# Variants of a minibinder against a bacterial GIY-YIG domain-containing protein

The target is a GIY-YIG domain-containing protein from bacteria.

Target sequence: MWFVYILKSKQHNKSYVGCTNDIIRRLHEHNAGQGAYTNRYKPWGLIKSETYSTYIEARRREAFLKTGAGRKELKSIFDSL

Starting binder sequence: QTLRDRLTARLVEMLDRLAAEGSEPRNLAAIDFVFDNVLDDLGPDENDPETVARLRRGMEVLEAAQ

All structures and binding outcomes described here are computed predictions rather than measurements.

## The loop after helix 2

The first swap, p.Asp40Glu, lengthens an acidic side chain in the binder's loop that rests against the target's Tyr16. Introducing it leaves predicted affinity about the same, so the starting design remains the parent, the best design so far and the basis for the next variant. Glu40 hydrogen bonds to Tyr16 and forms a salt bridge with the target's Arg26. Binder Asp41 also gains hydrogen bonds, while binder Ala19 loses touch with target Ile56. The new polar contacts may only repay the cost of taking these groups out of water.

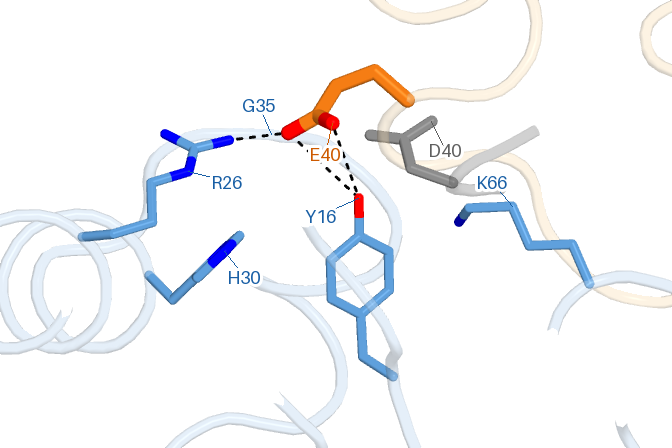
The p.Asp40Glu swap, with the old side chain in gray, the new one in orange, and target residues including Tyr16 and Arg26 in blue. Throughout, dashed lines are the polar contacts of just the one model drawn; the text goes by what most predictions agree on, which may be fewer bonds.

## The nonpolar faces of the helices

On binder helix 2, Phe35 lies across the target's helical residues Arg59, Glu62 and Ala63, and p.Phe35Tyr adds a hydroxyl to its ring. Against the parent, this variant is predicted to lose on binding. Tyr35 keeps the same neighbours and adds a hydrogen bond to the backbone of Arg59, so the contacts alone do not explain the loss. Burying the hydroxyl may cost more than that bond returns.

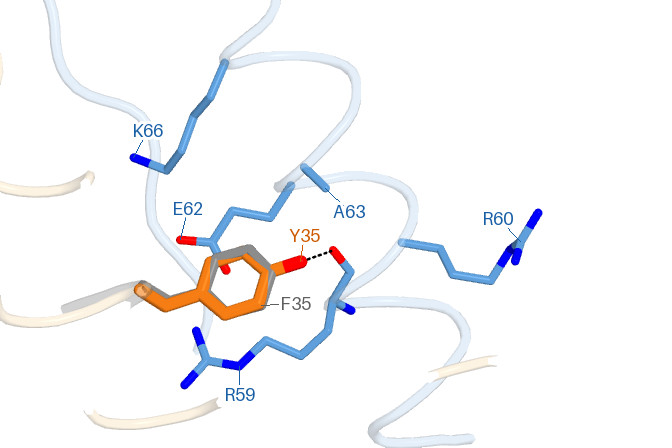
The p.Phe35Tyr swap beside target Arg59, Glu62 and Ala63.

At the same position, p.Phe35Asn replaces the ring covering those target residues with a short, polar amide. As a result, a great deal of predicted affinity is lost. The binder can no longer be placed reliably on the target, which suggests that its docking depends on the nonpolar surface of Phe35.

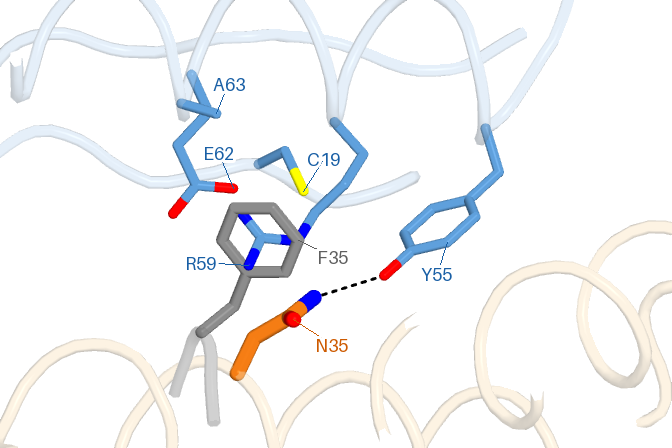
The p.Phe35Asn swap, with target Tyr55, Arg59, Glu62 and Ala63.

On binder helix 1, Leu15 nestles against the target's Ile56, Arg59 and Arg60. When p.Leu15Gln is introduced into the parent, modelled binding is weakened. There is again no trustworthy bound arrangement to inspect. Leucine probably suits this spot because isoleucine and the carbon stems of the arginines offer a greasy surface, which an amide matches poorly.

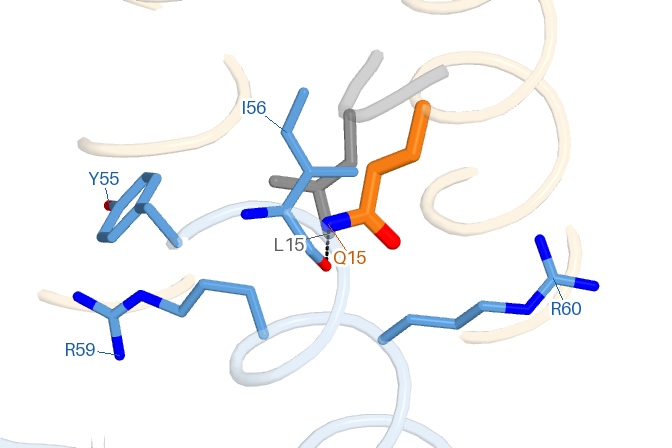
The p.Leu15Gln swap among target Ile56, Arg59 and Arg60.

## The loop beside target Tyr16

Back in the binder's loop, p.Asp40Ala trims the aspartate leaning on target Tyr16 to a methyl group. In this variant, predicted recognition of the target is improved, and it becomes the parent. Ala40 still touches Tyr16, apparently keeping the useful contact without the cost of holding a charge against an aromatic ring. That would also fit the tie with glutamate, which gains polar partners but keeps the charge.

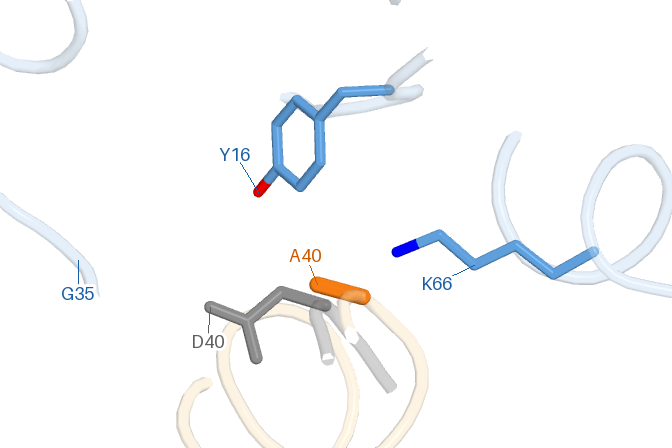
The p.Asp40Ala swap, with target Tyr16, Gly35 and Lys66.

## Along helix 2

In this parent, binder Phe35 covers target Arg59, Glu62 and Ala63, and its backbone hydrogen bonds to target Lys66. The p.Phe35Lys swap puts a flexible, positively charged chain there. Introducing it sharply lowers predicted affinity, and the binder's placement becomes uncertain. Although Glu62 offers a potential partner, lysine probably cannot replace the flat ring, and its charge would sit between Arg59 and Lys66.

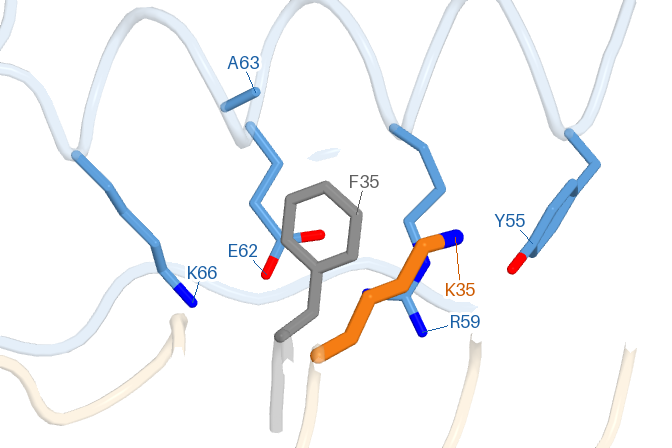
The p.Phe35Lys variant laid onto the parent's pose, with target Arg59, Glu62, Ala63 and Lys66.

Near the start of helix 2, p.Leu28Gln changes a binder leucine that sits against the target's Tyr55. Against the parent, it is expected to lose on binding. Gln28 finds no lasting contact and the binder shifts: its Leu15 leaves target Arg59 and Arg60, while its Arg4 and Asp5 engage target Lys66 and Arg71, respectively. The contact with Tyr55 seems to help hold the helices in register.

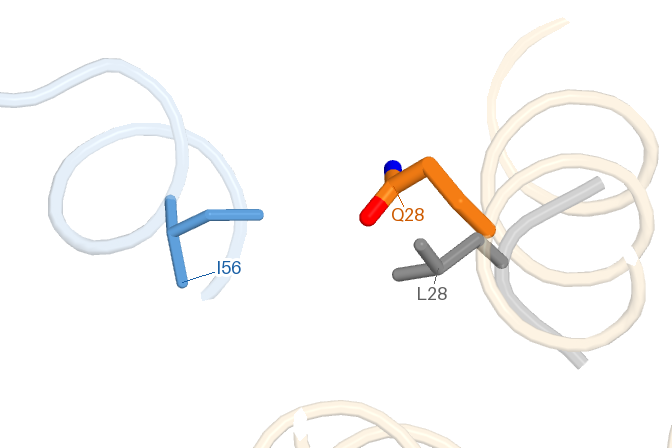
The p.Leu28Gln swap near target Ile56, with the parent laid onto the new pose.

The p.Phe35Met swap keeps the binder's side chain over target Arg59, Glu62 and Ala63 hydrophobic but removes its ring. As a result, predicted affinity is lost, though less than with asparagine or lysine. Met35 reaches the same target residues. Nonpolar character thus appears to preserve the docking, while a rigid, broad ring probably fills the site better.

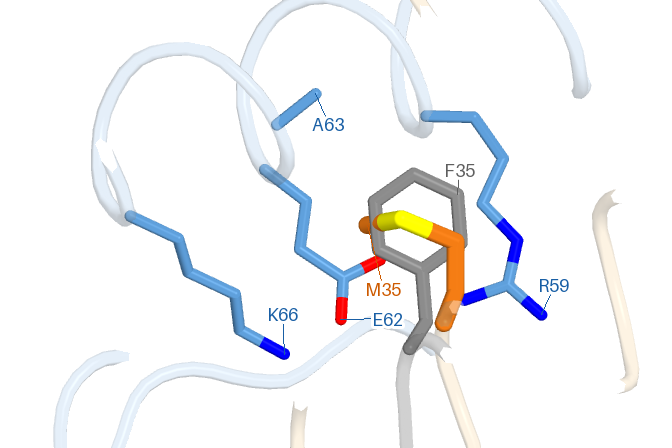
The p.Phe35Met swap, with target Arg59, Glu62, Ala63 and Lys66.

A turn further along, binder Leu39 lies against the target's Lys66, and p.Leu39Tyr makes it larger and aromatic. When this swap enters the parent, computed binding is weakened. Tyr39 still touches Lys66 and hydrogen bonds to it through the backbone, so the contacts give no clear reason. The ring may simply fit this space less well.

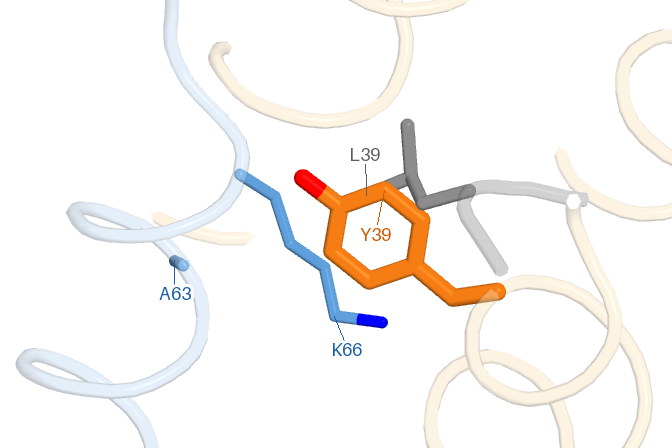
The p.Leu39Tyr swap beside target Ala63 and Lys66.

Binder Asp36 forms a salt bridge with the target's Arg59 but also sits near the like charge of target Glu62, and p.Asp36Val removes both attraction and repulsion. In this variant, predicted recognition of the target is far poorer than in the parent. Val36 makes no consistent contact with the target. The salt bridge presumably outweighs the repulsion, and valine's modest helix propensity may add to the damage.

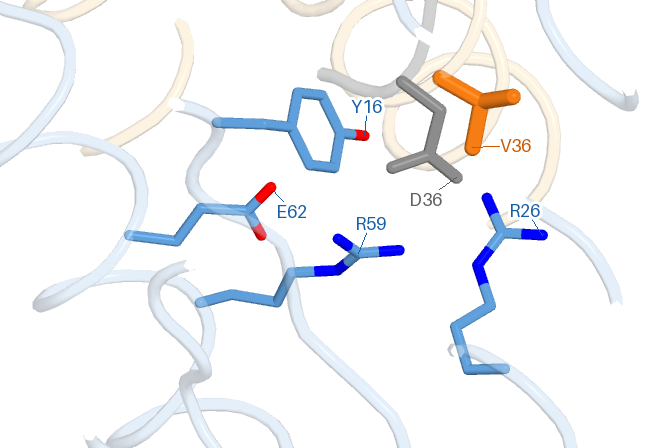
The p.Asp36Val swap, with target Tyr16, Arg26, Arg59 and Glu62.

With p.Leu28Arg, the binder leucine next to target Tyr55 becomes long and positively charged. Introducing this swap raises predicted affinity, and it is carried forward alongside Ala40. Arg28 keeps the contact with Tyr55 and extends to the target's Trp2, although binder Thr8 eases away from target Ala63. Arginine's long stem and flat guanidinium group both sit well against aromatic rings, which may explain why it helps where the shorter, neutral glutamine does not.

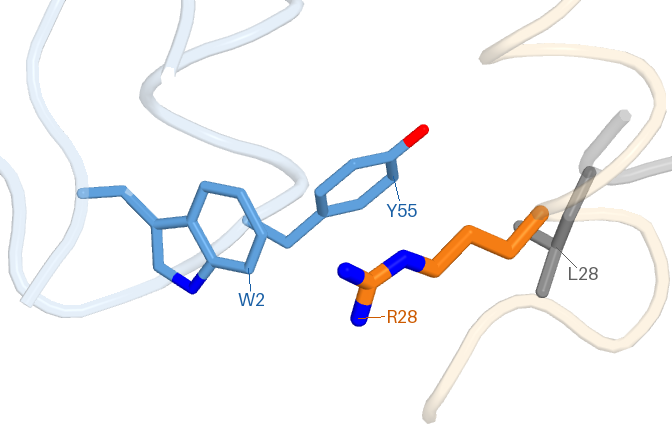
The p.Leu28Arg swap beside target Trp2 and Tyr55.

In the new parent, binder Phe35 touches target Lys66 as well as Arg59, Glu62 and Ala63. The p.Phe35Glu swap offers these residues a carboxylate. Against the parent, it is predicted to lose heavily on binding, and no dependable docking emerges. The nearby positive charges apparently cannot compensate for the missing ring, and Glu62 may repel the new acid.

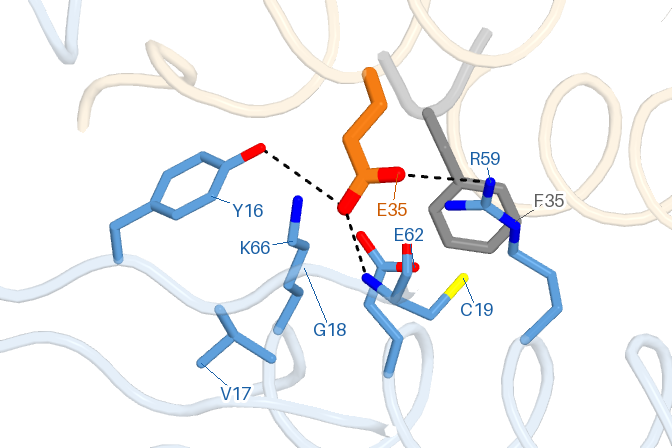
The p.Phe35Glu swap, with target residues including Arg59, Glu62 and Lys66.

The p.Phe35Gln swap places a similarly shaped but neutral side chain where the binder's ring meets that same patch. As a result, predicted affinity falls steeply, and the binder's position is again unresolved. Since neutral amides fare badly along with both charges, the likely common cause is the loss of a large hydrophobic side chain.

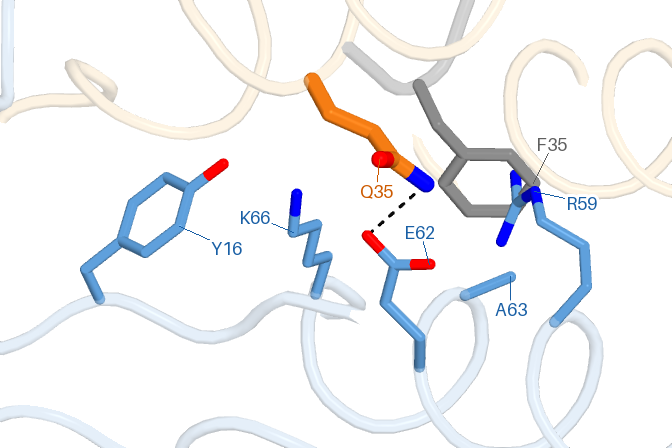
The p.Phe35Gln swap, with target Arg59, Glu62, Ala63 and Lys66.

## Along helix 1

Binder Thr8 only grazes the target's Ala63 and Thr67, and p.Thr8Ile makes it larger and fully nonpolar. When this swap is introduced into the parent, modelled binding is improved, so Ile8 joins Arg28 and Ala40. It settles against target Ala63, Lys66 and Thr67, probably filling space that threonine leaves open. Nearby, binder Arg4 and Asp5 gain contacts, while binder Leu18 and Ala40 lose theirs with target Ile56 and Tyr16.

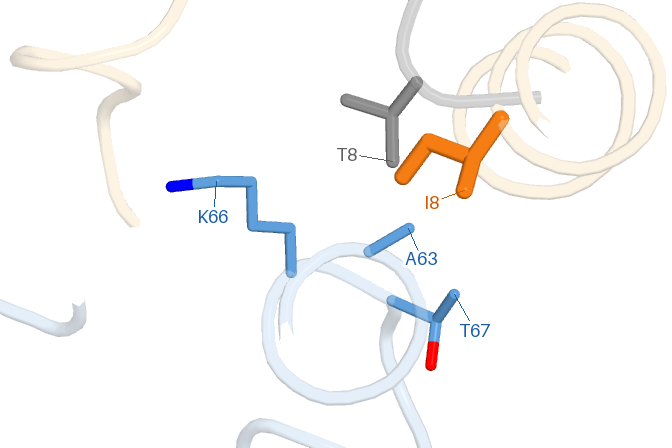
The p.Thr8Ile swap among target Ala63, Lys66 and Thr67.

Further along helix 1, p.Leu18Ala shortens a binder leucine that now has no persistent contact with the target. In this variant, predicted recognition is improved over the parent, and the swap is kept. Ala18 merely brushes target Ile56, but binder Pro25 now rests on target Tyr55 and Ile56, and the backbone of binder Phe35 regains its hydrogen bond to target Lys66. The contacts just gained by Arg4 and Asp5 disappear. The benefit is plausibly indirect, with less bulk letting this end of the binder sit closer.

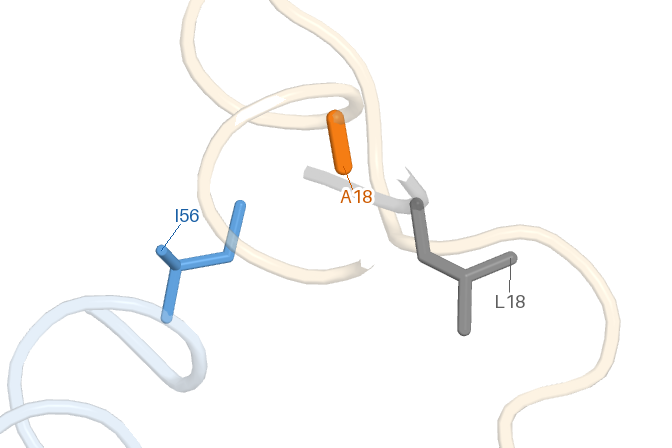
The p.Leu18Ala swap near target Ile56, with the previous parent laid onto the new pose.

## The rim at target Lys66

Binder Leu39 now meets the target's Lys66 through a backbone hydrogen bond, and p.Leu39Trp gives it a bulky indole. Introducing this swap greatly lowers predicted affinity. Trp39 lies against Lys66, but the backbone hydrogen bonds from binder positions 35 and 39 to that lysine are gone. The binder's loop also changes partners, losing contacts with target Tyr16 and Lys66 and gaining others with Lys14 and Leu74. Taken with the tyrosine result, this suggests that large rings crowd the site.

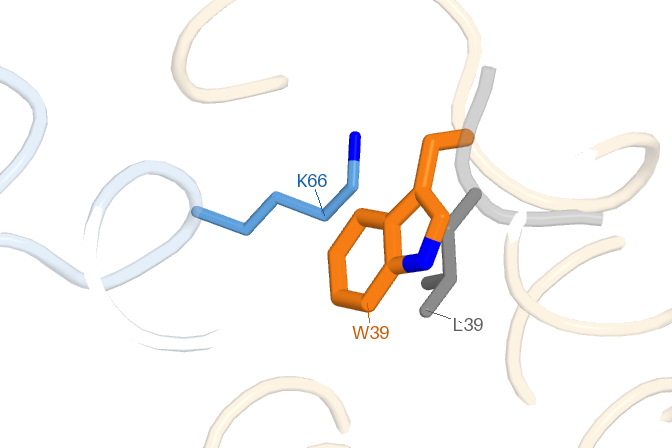
The p.Leu39Trp swap beside target Lys66.

## The whole interface

The best design overall combines p.Thr8Ile, p.Leu18Ala, p.Leu28Arg and p.Asp40Ala. It is predicted to bind far better than the starting design, and its interface is modelled with confidence.

Final binder sequence: QTLRDRLIARLVEMLDRAAAEGSEPRNRAAIDFVFDNVLADLGPDENDPETVARLRRGMEVLEAAQ

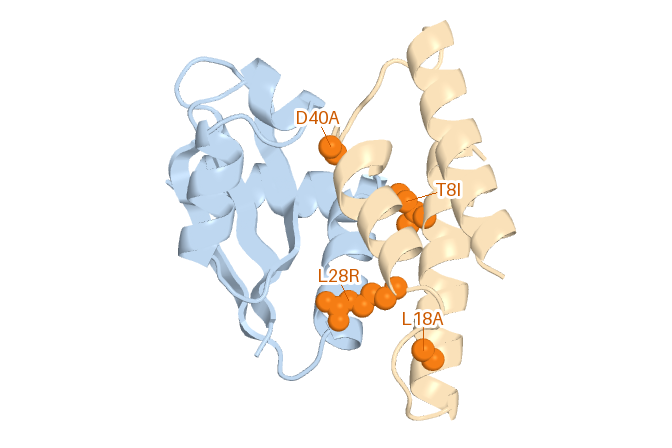
The final complex, with the target in pale blue, the binder in pale orange, and side chains that differ from the start as orange spheres.

The predictions favor a binder that covers the target's helical surface from Tyr55 to Lys66 with nonpolar side chains. Binder Phe35 is central and outperforms every replacement tried, while Leu15 and Ile8 extend the hydrophobic face. Acids border it: binder Asp32 and Asp36 pair with target Arg59, and binder Asp16 with target Arg60, although only Asp36 is tested by a swap.

At the edges, the predictions favor arginine at binder position 28, reaching target Trp2 and Tyr55, and small alanines at binder positions 18 and 40. Leucine is preferred at binder position 39, where the backbone meets target Lys66. The binder changes to avoid are polar or charged side chains at 35, glutamine at 15 or 28, trading the acid at 36 for valine, and large aromatic rings at 39.